Substitutions in an antibody Fv against an Lrp/AsnC family regulator

The starting design is an antibody Fv modelled against an Lrp/AsnC family transcriptional regulator from a Chloroflexota bacterium.

Target: MCWLEGVGRGRKVHMRAYVLVGTQGDARQVVQKIRALKGVKEADAVWGPSDVIALVEVDSWQELSDLVAGHMRAIAGVTSTDTRIVL

Starting design: VH: QVQLLESGAELARPGASVKLSCKASGYVSKFSDSQWVRQRPGQGLEWIGAIDMSDGKTRYSQKFKGKATLTADTSSSTASMQLSSLASEDSAVYYCARDSVIINYWGQGTSVTVSS VL: DIQMTQSPSSLSASLGGKVTITCKANQDIDNFLAWYQHKPGKGPRLLIYYASSLGSGISSRFSGSGSGRDYSFSISNLEPEDAATYYCLQFLLTPETFGGGTKLEIK

Modelled complex:
């Protein structure tokens, strides 16, 4: 339970997260679309076990779920996401 | 609920500049964008540009580069748009918006009239 | 720039009816499309985002569909307050661009 948002409101948490994204097909087009999502601050194609790393900033668990599970995973070419919340 | 408090209507002479402001009342994420749109009389909506409230990074329609300048004051949750070198074709209603992943709020519009 | 061709430019419909409006982009926008309602004297109101997701607090009478370049927006069970101008907006590429709008009258 987060106490940062004051009494009488739902839970709001300032969150930054890195989302490690697996892709299939043209990674450049996938990166472009990830960058267009609301809540994505940066996204880059990278060498390594993940094809794209995105930095997201959101104010709630609902926003994070909508962004990653709802919209990011719906992008053609995205095969997986792995969300790492910044402490 | 968030409300966007906009500056009042502007009457300007050709060649002048005006500055429109848009302040969020209530909680809005510092990660939201401030968007700007206009509607000229008898025409549809035109996208002008956007500014990231957290880092001040801007995006502009090419048509409005040099015409519009977007700025943000995150401490007061206020976005501003300066319109320069006003001409009669700049007479319009100007809208501001704030949006993020879920949030999308719009002002009621600010009228700018450039007298001939 | 991405151009959005919206049709029809105007239409009339009866209370309780259903209308459908379309937008076609001149290149793939891959569901980066929103639908807005705009009434004189008020700010635009987001109805649908990412082609088919309902905006917060928006009635399920509004719906959106489509993919690639071709998108549709529908209003079912028309009410008097649905009289407005409706716009699509692509937000994949800068500049974001609106369709030309559809003025809906309720008979």
């Amino acid at each position: 339970m987060c106490w940062l948002e004051g009494v009488g409101r739902g839970r709001k948490v300032h969150m930054r997260a890195y989302v490690l994204v697996g892709t299939q097909g043209d990674a450049r087009q996938v990166v472009q679309k990830i960058r267009a999502l609301k809540g994505v601050k940066e996204a880059d194609a990278v060498w390594g076990p993940s094809d794209v790393i995105a930095l997201v900033e959101v104010d709630s668990w609902q926003e994070l779920s909508d962004l990653v599970a709802g919209h990011m995973r719906a992008i053609a070419g995205v095969t997986s996401t792995d969300t790492r919340i910044v402490l | 609920q968030v409300q966007l408090l906009e500056s009042g209507a502007e009457l300007a002479r050709p060649g002048a500049s005006v500055k429109l402001s848009c302040k969020a009342s209530g909680y809005v994420s510092k990660f939201s964008d401030s968007q700007w749109v206009r509607q000229r009389p008898g025409q549809g909506l035109e996208w002008i540009g956007a500014i990231d409230m957290s880092d001040g990074k801007t995006r502009y329609s090419q048509k409005f580069k040099g015409k519009a300048t977007l700025t943000a004051d995150t401490s007061s949750s206020t976005a501003s748009m300066q319109l320069s070198s006003l001409a009669s074709e700049d007479s319009a209603v100007y809208y501001c918006a704030r949006d993020s992943v879920i949030i999308n709020y719009w002002g009621q519009g600010t009228s700018v009239t450039v007298s001939s | 720039d991405i151009q959005m061709t919206q049709s029809p430019s105007s239409l009339s419909a009866s209370l309780g009816g259903k209308v459908t409006i379309t937008c076609k982009a001149n290149q793939d926008i891959d569901n980066f499309l929103a639908w807005y309602q705009h009434k004189p004297g008020k700010g635009p109101r987001l109805l649908i985002y990412y082609a088919s997701s309902l905006g917060s607090g928006i009635s399920s009478r509004f719906s959106g569909s489509g993919s690639g370049r071709d998108y549709s927006f529908s209003i079912s069970n028309l009410e008097p307050e649905d009289a407005a101008t409706y716009y699509c907006l692509q937000f994949l590429l800068t500049p974001e661009t609106f369709g030309g709008g559809t003025k809906l009258e309720i008979k």

H: and L: mark the binder's heavy and light chains, unprefixed residues are the target's, and numbering is sequential along each chain. Nothing here is measured in a lab: the structures are predicted, and each effect is judged by the prediction model's score for the interface.

In CDR-H1, H:Tyr27 and H:Ser29 hydrogen bond to Asp59, while H:Phe31 rests against Glu57 and Val58. CDR-H2 surrounds Lys41 with H:Asp52, H:Ser54 and H:Asp55. In CDR-H3, H:Asp99 pairs with Lys38, and the next three residues meet the helix carrying Glu63. The light chain covers Gln32, Lys33, Ala36 and Leu37 and reaches His71. This is the first baseline, meaning the best design so far, on which each new one is built.

Design 1. H:Phe31Ser is far inferior by the score. The ring that lay against Glu57 and Val58 is gone, and the model cannot place the binder with confidence. Serine may be too short to engage that strand.

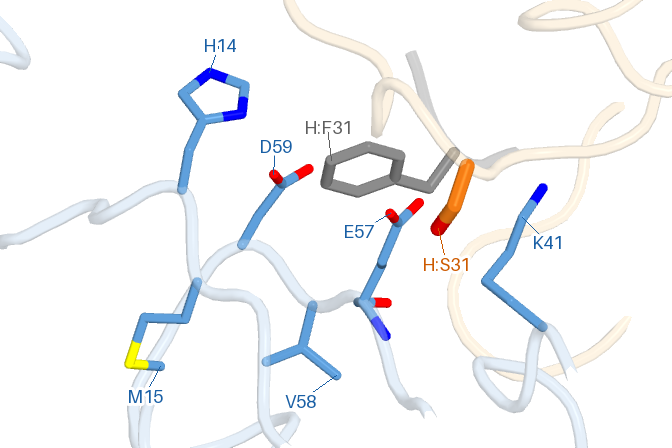
H:Phe31Ser overlaid on the baseline pose near His14, Met15, Lys41, Glu57, Val58 and Asp59, with the old side chain gray, the new one orange and target residues blue. These views use one predicted model apiece and draw its polar contacts as dashes; the description keeps to bonds found in a majority of the models.

Design 2. With H:Asp99Arg, the score falls far below the baseline. No reliable pose emerges. A salt bridge partner for Lys38 has become a bulky positive group, so repulsion is a likely cause.

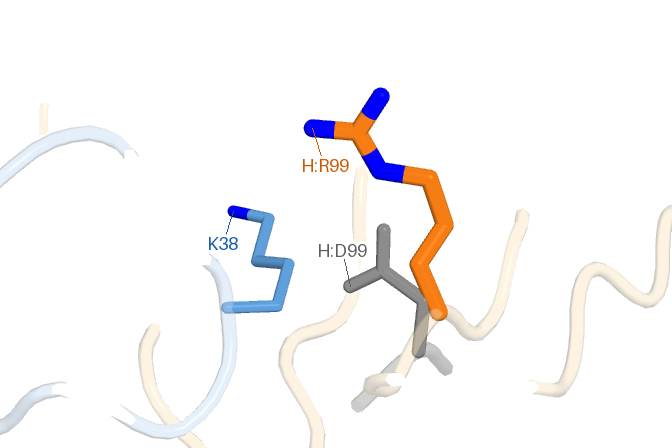
H:Asp99Arg beside Lys38.

Design 3. L:Tyr50Arg is superior by the score and becomes the baseline. This CDR-L2 tyrosine touched Leu37 and His71 and hydrogen bonded to the Lys38 backbone. Arginine lies against His71 and bonds to its backbone, plausibly a good match for a flexible hydrogen bond donor. Nearby, L:Asp30 gains a bond to the Ala76 backbone, L:Phe32 reaches Ile75 and L:Tyr49 meets His71, although H:Ser100 loses its bond to Glu63.

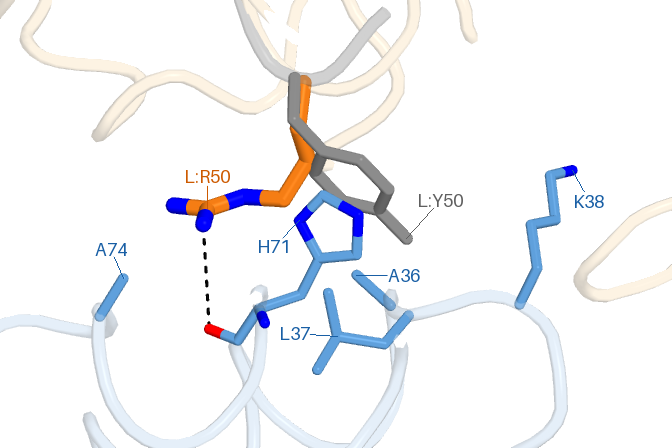
L:Tyr50Arg with Ala36, Leu37, Lys38, His71 and Ala74.

Design 4. H:Ser32Gly + H:Val101Ile + L:Arg50Tyr proves far inferior, with no dependable pose. H:Ser32 had no steady contact, H:Val101 touched Lys38, Glu63 and Leu67, and L:Arg50 held His71. Undoing the arginine probably contributes, but the effects cannot be separated.

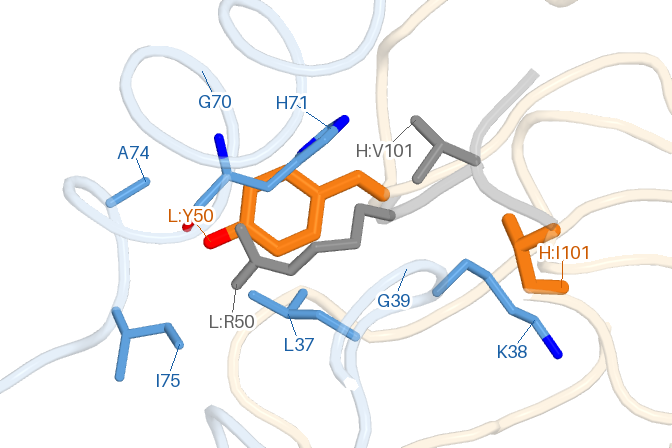
H:Val101Ile and L:Arg50Tyr overlaid on the baseline pose near Leu37, Lys38, His71 and Ile75.

Design 5. L:Phe32Ser is inferior by a wide margin. The CDR-L1 ring covered Lys33, Ala36, Leu37 and Ile75, and without it the binder's placement is uncertain. A small hydroxyl side chain presumably cannot cover this largely nonpolar patch.

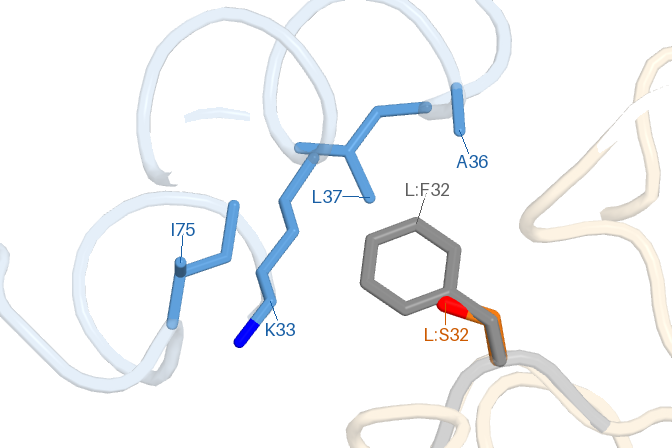
L:Phe32Ser on the baseline pose, facing Lys33, Ala36, Leu37 and Ile75.

Design 6. For H:Phe31Leu + L:Asp30Asn + L:Arg50Asp, the score is far inferior and the pose unresolved. The design gives up the ring against His14 and Glu57, the charge paired with Lys33, and the donor to the His71 backbone. Any of these could matter.

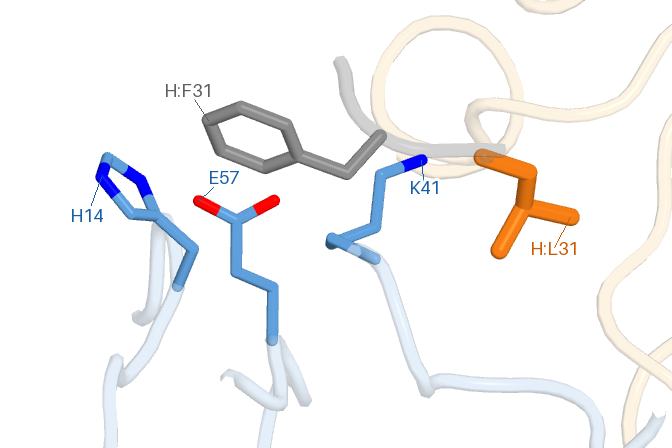
H:Phe31Leu on the baseline pose near His14, Lys41 and Glu57.

Design 7. H:Phe31Leu + H:Ser100Leu + L:Asp30Ser comes out far inferior, without a trustworthy pose. The same ring and Lys33 salt bridge are removed, and a larger leucine replaces a serine that only grazed Lys38 and Glu63. Keeping L:Arg50 is not enough to offset this combination.

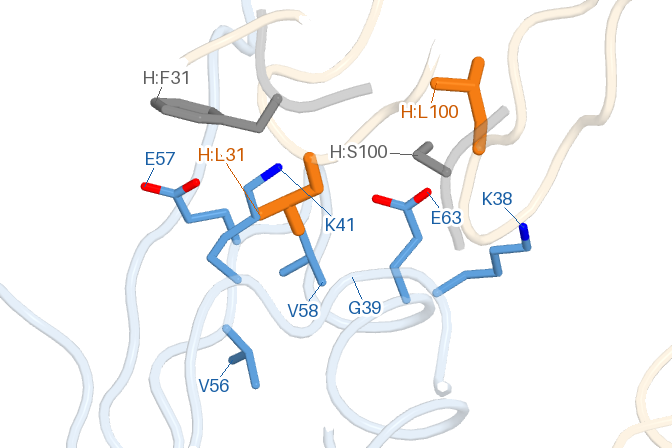
H:Phe31Leu and H:Ser100Leu on the baseline pose near Lys38, Lys41, Glu57 and Glu63.

Design 8. H:Asp99Ala + H:Val101Phe + L:Ser53Arg is far inferior by the score, and the model finds no convincing placement. Alanine cannot pair with Lys38, phenylalanine may crowd the valine's site by Glu63 and Leu67, and arginine adds bulk where serine brushed His71. The individual costs are unknown.

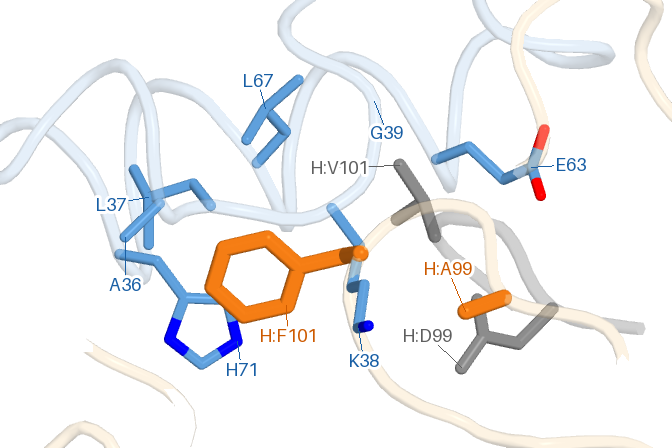
H:Val101Phe and H:Asp99Ala on the baseline pose near Lys38, Glu63, Leu67 and His71.

Design 9. H:Phe31Lys scores about level with the baseline and is not kept. Lysine retains contact with Glu57 but not His14, while H:Ile102 picks up Gln62. An aromatic ring therefore seems dispensable if the replacement can still reach the strand.

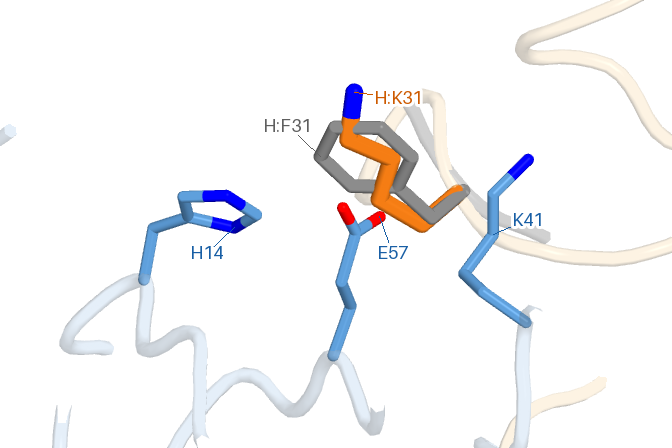
H:Phe31Lys with His14, Lys41 and Glu57.

Design 10. H:Asp99Ser leaves the score essentially unchanged, so the baseline stands. A hydrogen bond to Lys38 replaces the salt bridge, and H:Ser100 regains its bond to Glu63. A neutral polar partner apparently suffices for this lysine.

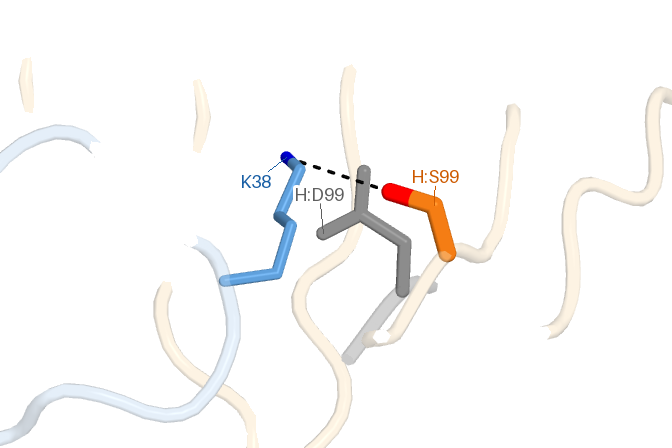
H:Asp99Ser beside Lys38.

Design 11. H:Val101Ile is on a par with the baseline and is not carried forward. Both branched side chains touch Lys38, Glu63 and Leu67. This suggests that design 4 suffered from its other substitutions, or from the combination.

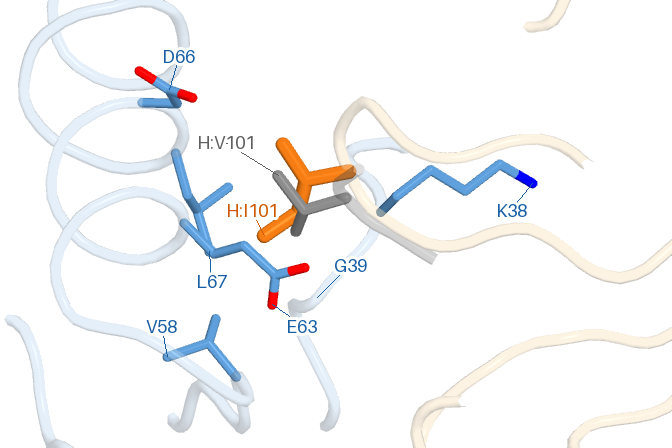
H:Val101Ile among Lys38, Gly39, Val58, Glu63, Asp66 and Leu67.

Design 12. H:Phe31Asn + H:Asp99Thr + H:Ile102Ser gives a superior score, and all three enter the baseline. H:Asn31 stays against Glu57 and adds a hydrogen bond to Asp59, H:Thr99 trades the Lys38 salt bridge for a hydrogen bond, and H:Ser102 bonds to Glu63, which isoleucine only touched. Polar donors plausibly suit these acidic residues, but the pose shifts and no substitution can be credited alone.

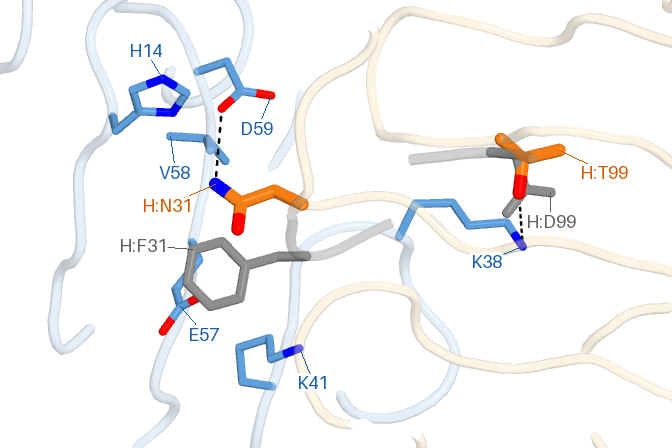
H:Phe31Asn and H:Asp99Thr with His14, Lys38, Lys41, Glu57, Val58 and Asp59.

Design 13. H:Asn104Glu + L:Leu92Val + L:Leu93Tyr makes little difference to the score and is set aside. The two CDR-L3 positions still touch Lys33 and Gln32 respectively, and H:Glu104, like the asparagine, has no steady partner. In a shifted pose, H:Tyr27 gains a bond to Asp59 as H:Asn31 loses one, so the changes may cancel.

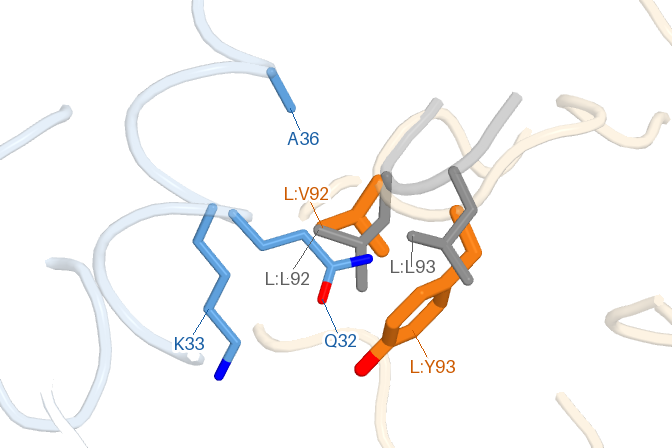
L:Leu92Val and L:Leu93Tyr with Gln32, Lys33 and Ala36.

Design 14. With H:Tyr27His + H:Asp33Tyr + H:Ser54Tyr, the design is far inferior and has no reliable pose. H:Tyr27 leaned on Lys12, H:Asp33 skimmed Lys38 and H:Ser54 bonded to Lys41. Two new rings may overcrowd the space around the latter two lysines, though neither is tested alone.

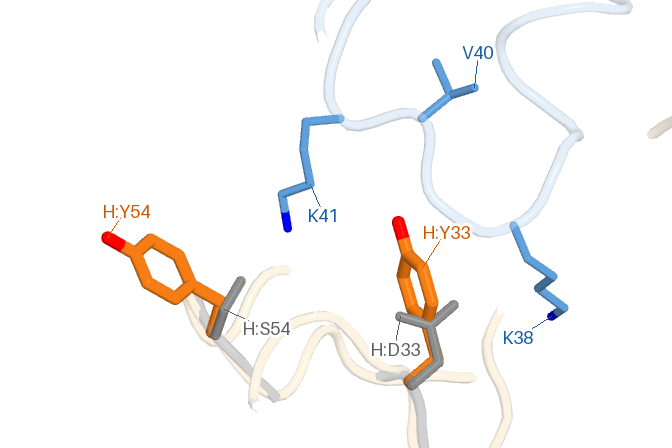
H:Asp33Tyr and H:Ser54Tyr on the baseline pose near Lys38, Val40 and Lys41.

Design 15. H:Ser54Asp + H:Thr99Gly + H:Ser100Gly is inferior by the score. H:Asp54 turns a hydrogen bond with Lys41 into a salt bridge, but H:Asp55 loses its own as the pose moves. H:Gly99 gives up the bond to Lys38, and H:Ser29 and H:Asn31 lose theirs to Asp59. Adjacent glycines may also loosen CDR-H3.

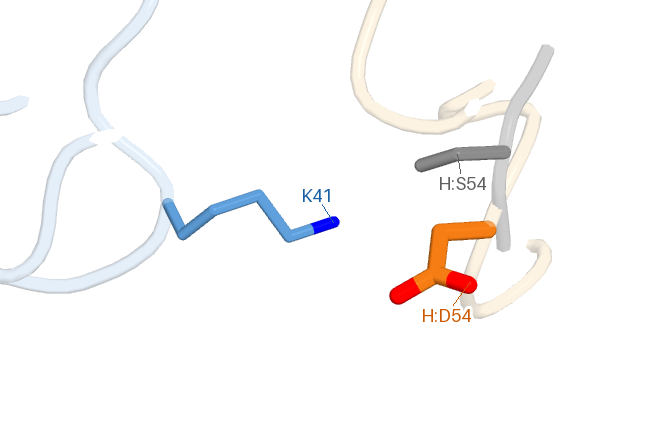
H:Ser54Asp beside Lys41.

Design 16. H:Asn104Glu + L:Asn31Arg + L:Leu93Tyr is superior and becomes the baseline. Direct contacts do not explain it: H:Glu104 only grazes Lys38, L:Arg31 has no steady partner, and L:Tyr93 touches Gln32 less than leucine did. The pose shifts, with H:Asn31 exchanging its Asp59 bond for bonds to the Gly39 and Glu57 backbones, H:Tyr27 bonding to Asp59, and H:Thr99 losing its bond to Lys38. Comparison with design 13 points to adding L:Arg31, keeping L:Leu92, or both.

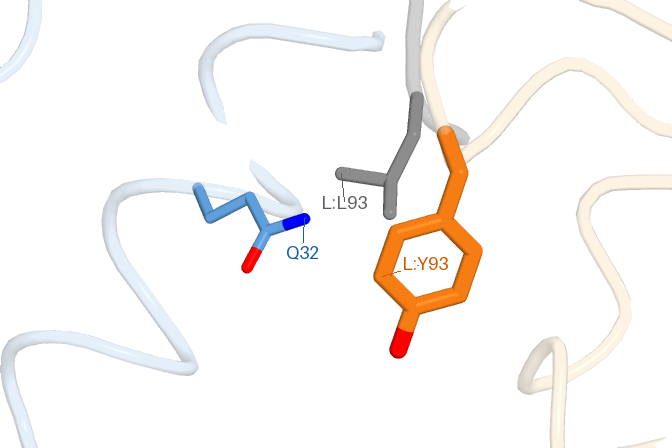
L:Leu93Tyr beside Gln32.

Design 17. H:Asn31Tyr + H:Val101Ile + L:Arg50Tyr is far inferior by the score. H:Tyr31 lies against His14, Lys41 and Glu57 but lacks asparagine's backbone bonds. H:Ile101 touches more of the target than valine did, and L:Tyr50 adds Leu37 and a bond to the His71 backbone. Broader contact is thus no guarantee, and losing the asparagine and arginine is the likelier cost.

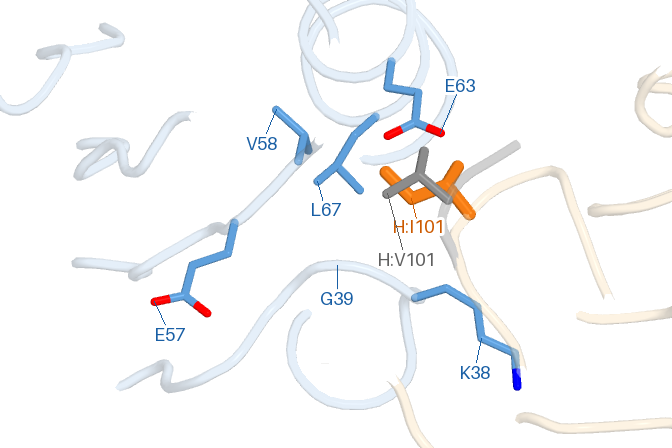
H:Val101Ile among Lys38, Gly39, Glu57, Val58, Glu63 and Leu67.

The best overall is design 16, which is far superior to the start by the score and has a confidently predicted interface. It carries H:Phe31Asn + H:Asp99Thr + H:Ile102Ser + H:Asn104Glu + L:Asn31Arg + L:Tyr50Arg + L:Leu93Tyr.

Final design: VH: QVQLLESGAELARPGASVKLSCKASGYVSKNSDSQWVRQRPGQGLEWIGAIDMSDGKTRYSQKFKGKATLTADTSSSTASMQLSSLASEDSAVYYCARTSVSIEYWGQGTSVTVSS VL: DIQMTQSPSSLSASLGGKVTITCKANQDIDRFLAWYQHKPGKGPRLLIYRASSLGSGISSRFSGSGSGRDYSFSISNLEPEDAATYYCLQFLYTPETFGGGTKLEIK

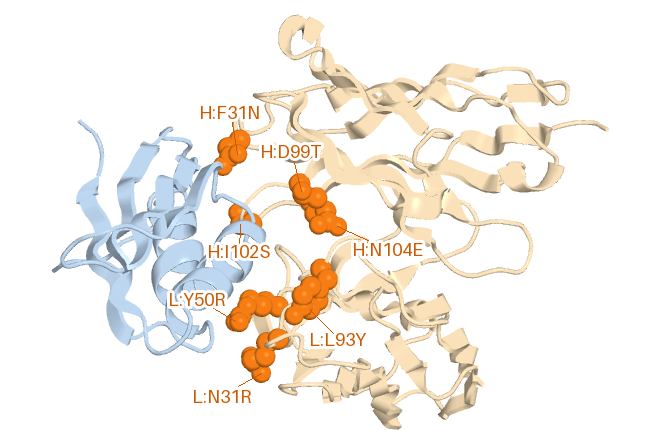
The whole final complex, with the target pale blue, the binder pale orange and side chains that differ from the start as orange spheres.

Against this target, the predictions favor a mostly polar heavy chain surface. H:Tyr27 and H:Ser29 donate hydrogen bonds to Asp59, H:Asn31 bonds to the Gly39 and Glu57 backbones, and H:Asp52, H:Ser54 and H:Asp55 hold Lys41. Lys38 suits a small acidic or hydroxyl side chain at H:99, and the Glu63 helix accepts valine or isoleucine at H:101 and serine at H:102. The support for H:Asn31, H:Thr99 and H:Ser102 comes from a combined change. On the light chain, the predictions favor L:Phe32 over Ala36, Leu37 and Ile75, L:Asp30 and L:Leu92 against Lys33, and L:Arg50 at His71, the only gain traced to a single substitution.

The clearest things to avoid are arginine at H:99 and serine at either H:31 or L:32. Large rings near Lys38 and Lys41, glycines in CDR-H3 and removal of the L:Asp30 charge also look unfavorable, though each appears only alongside other substitutions.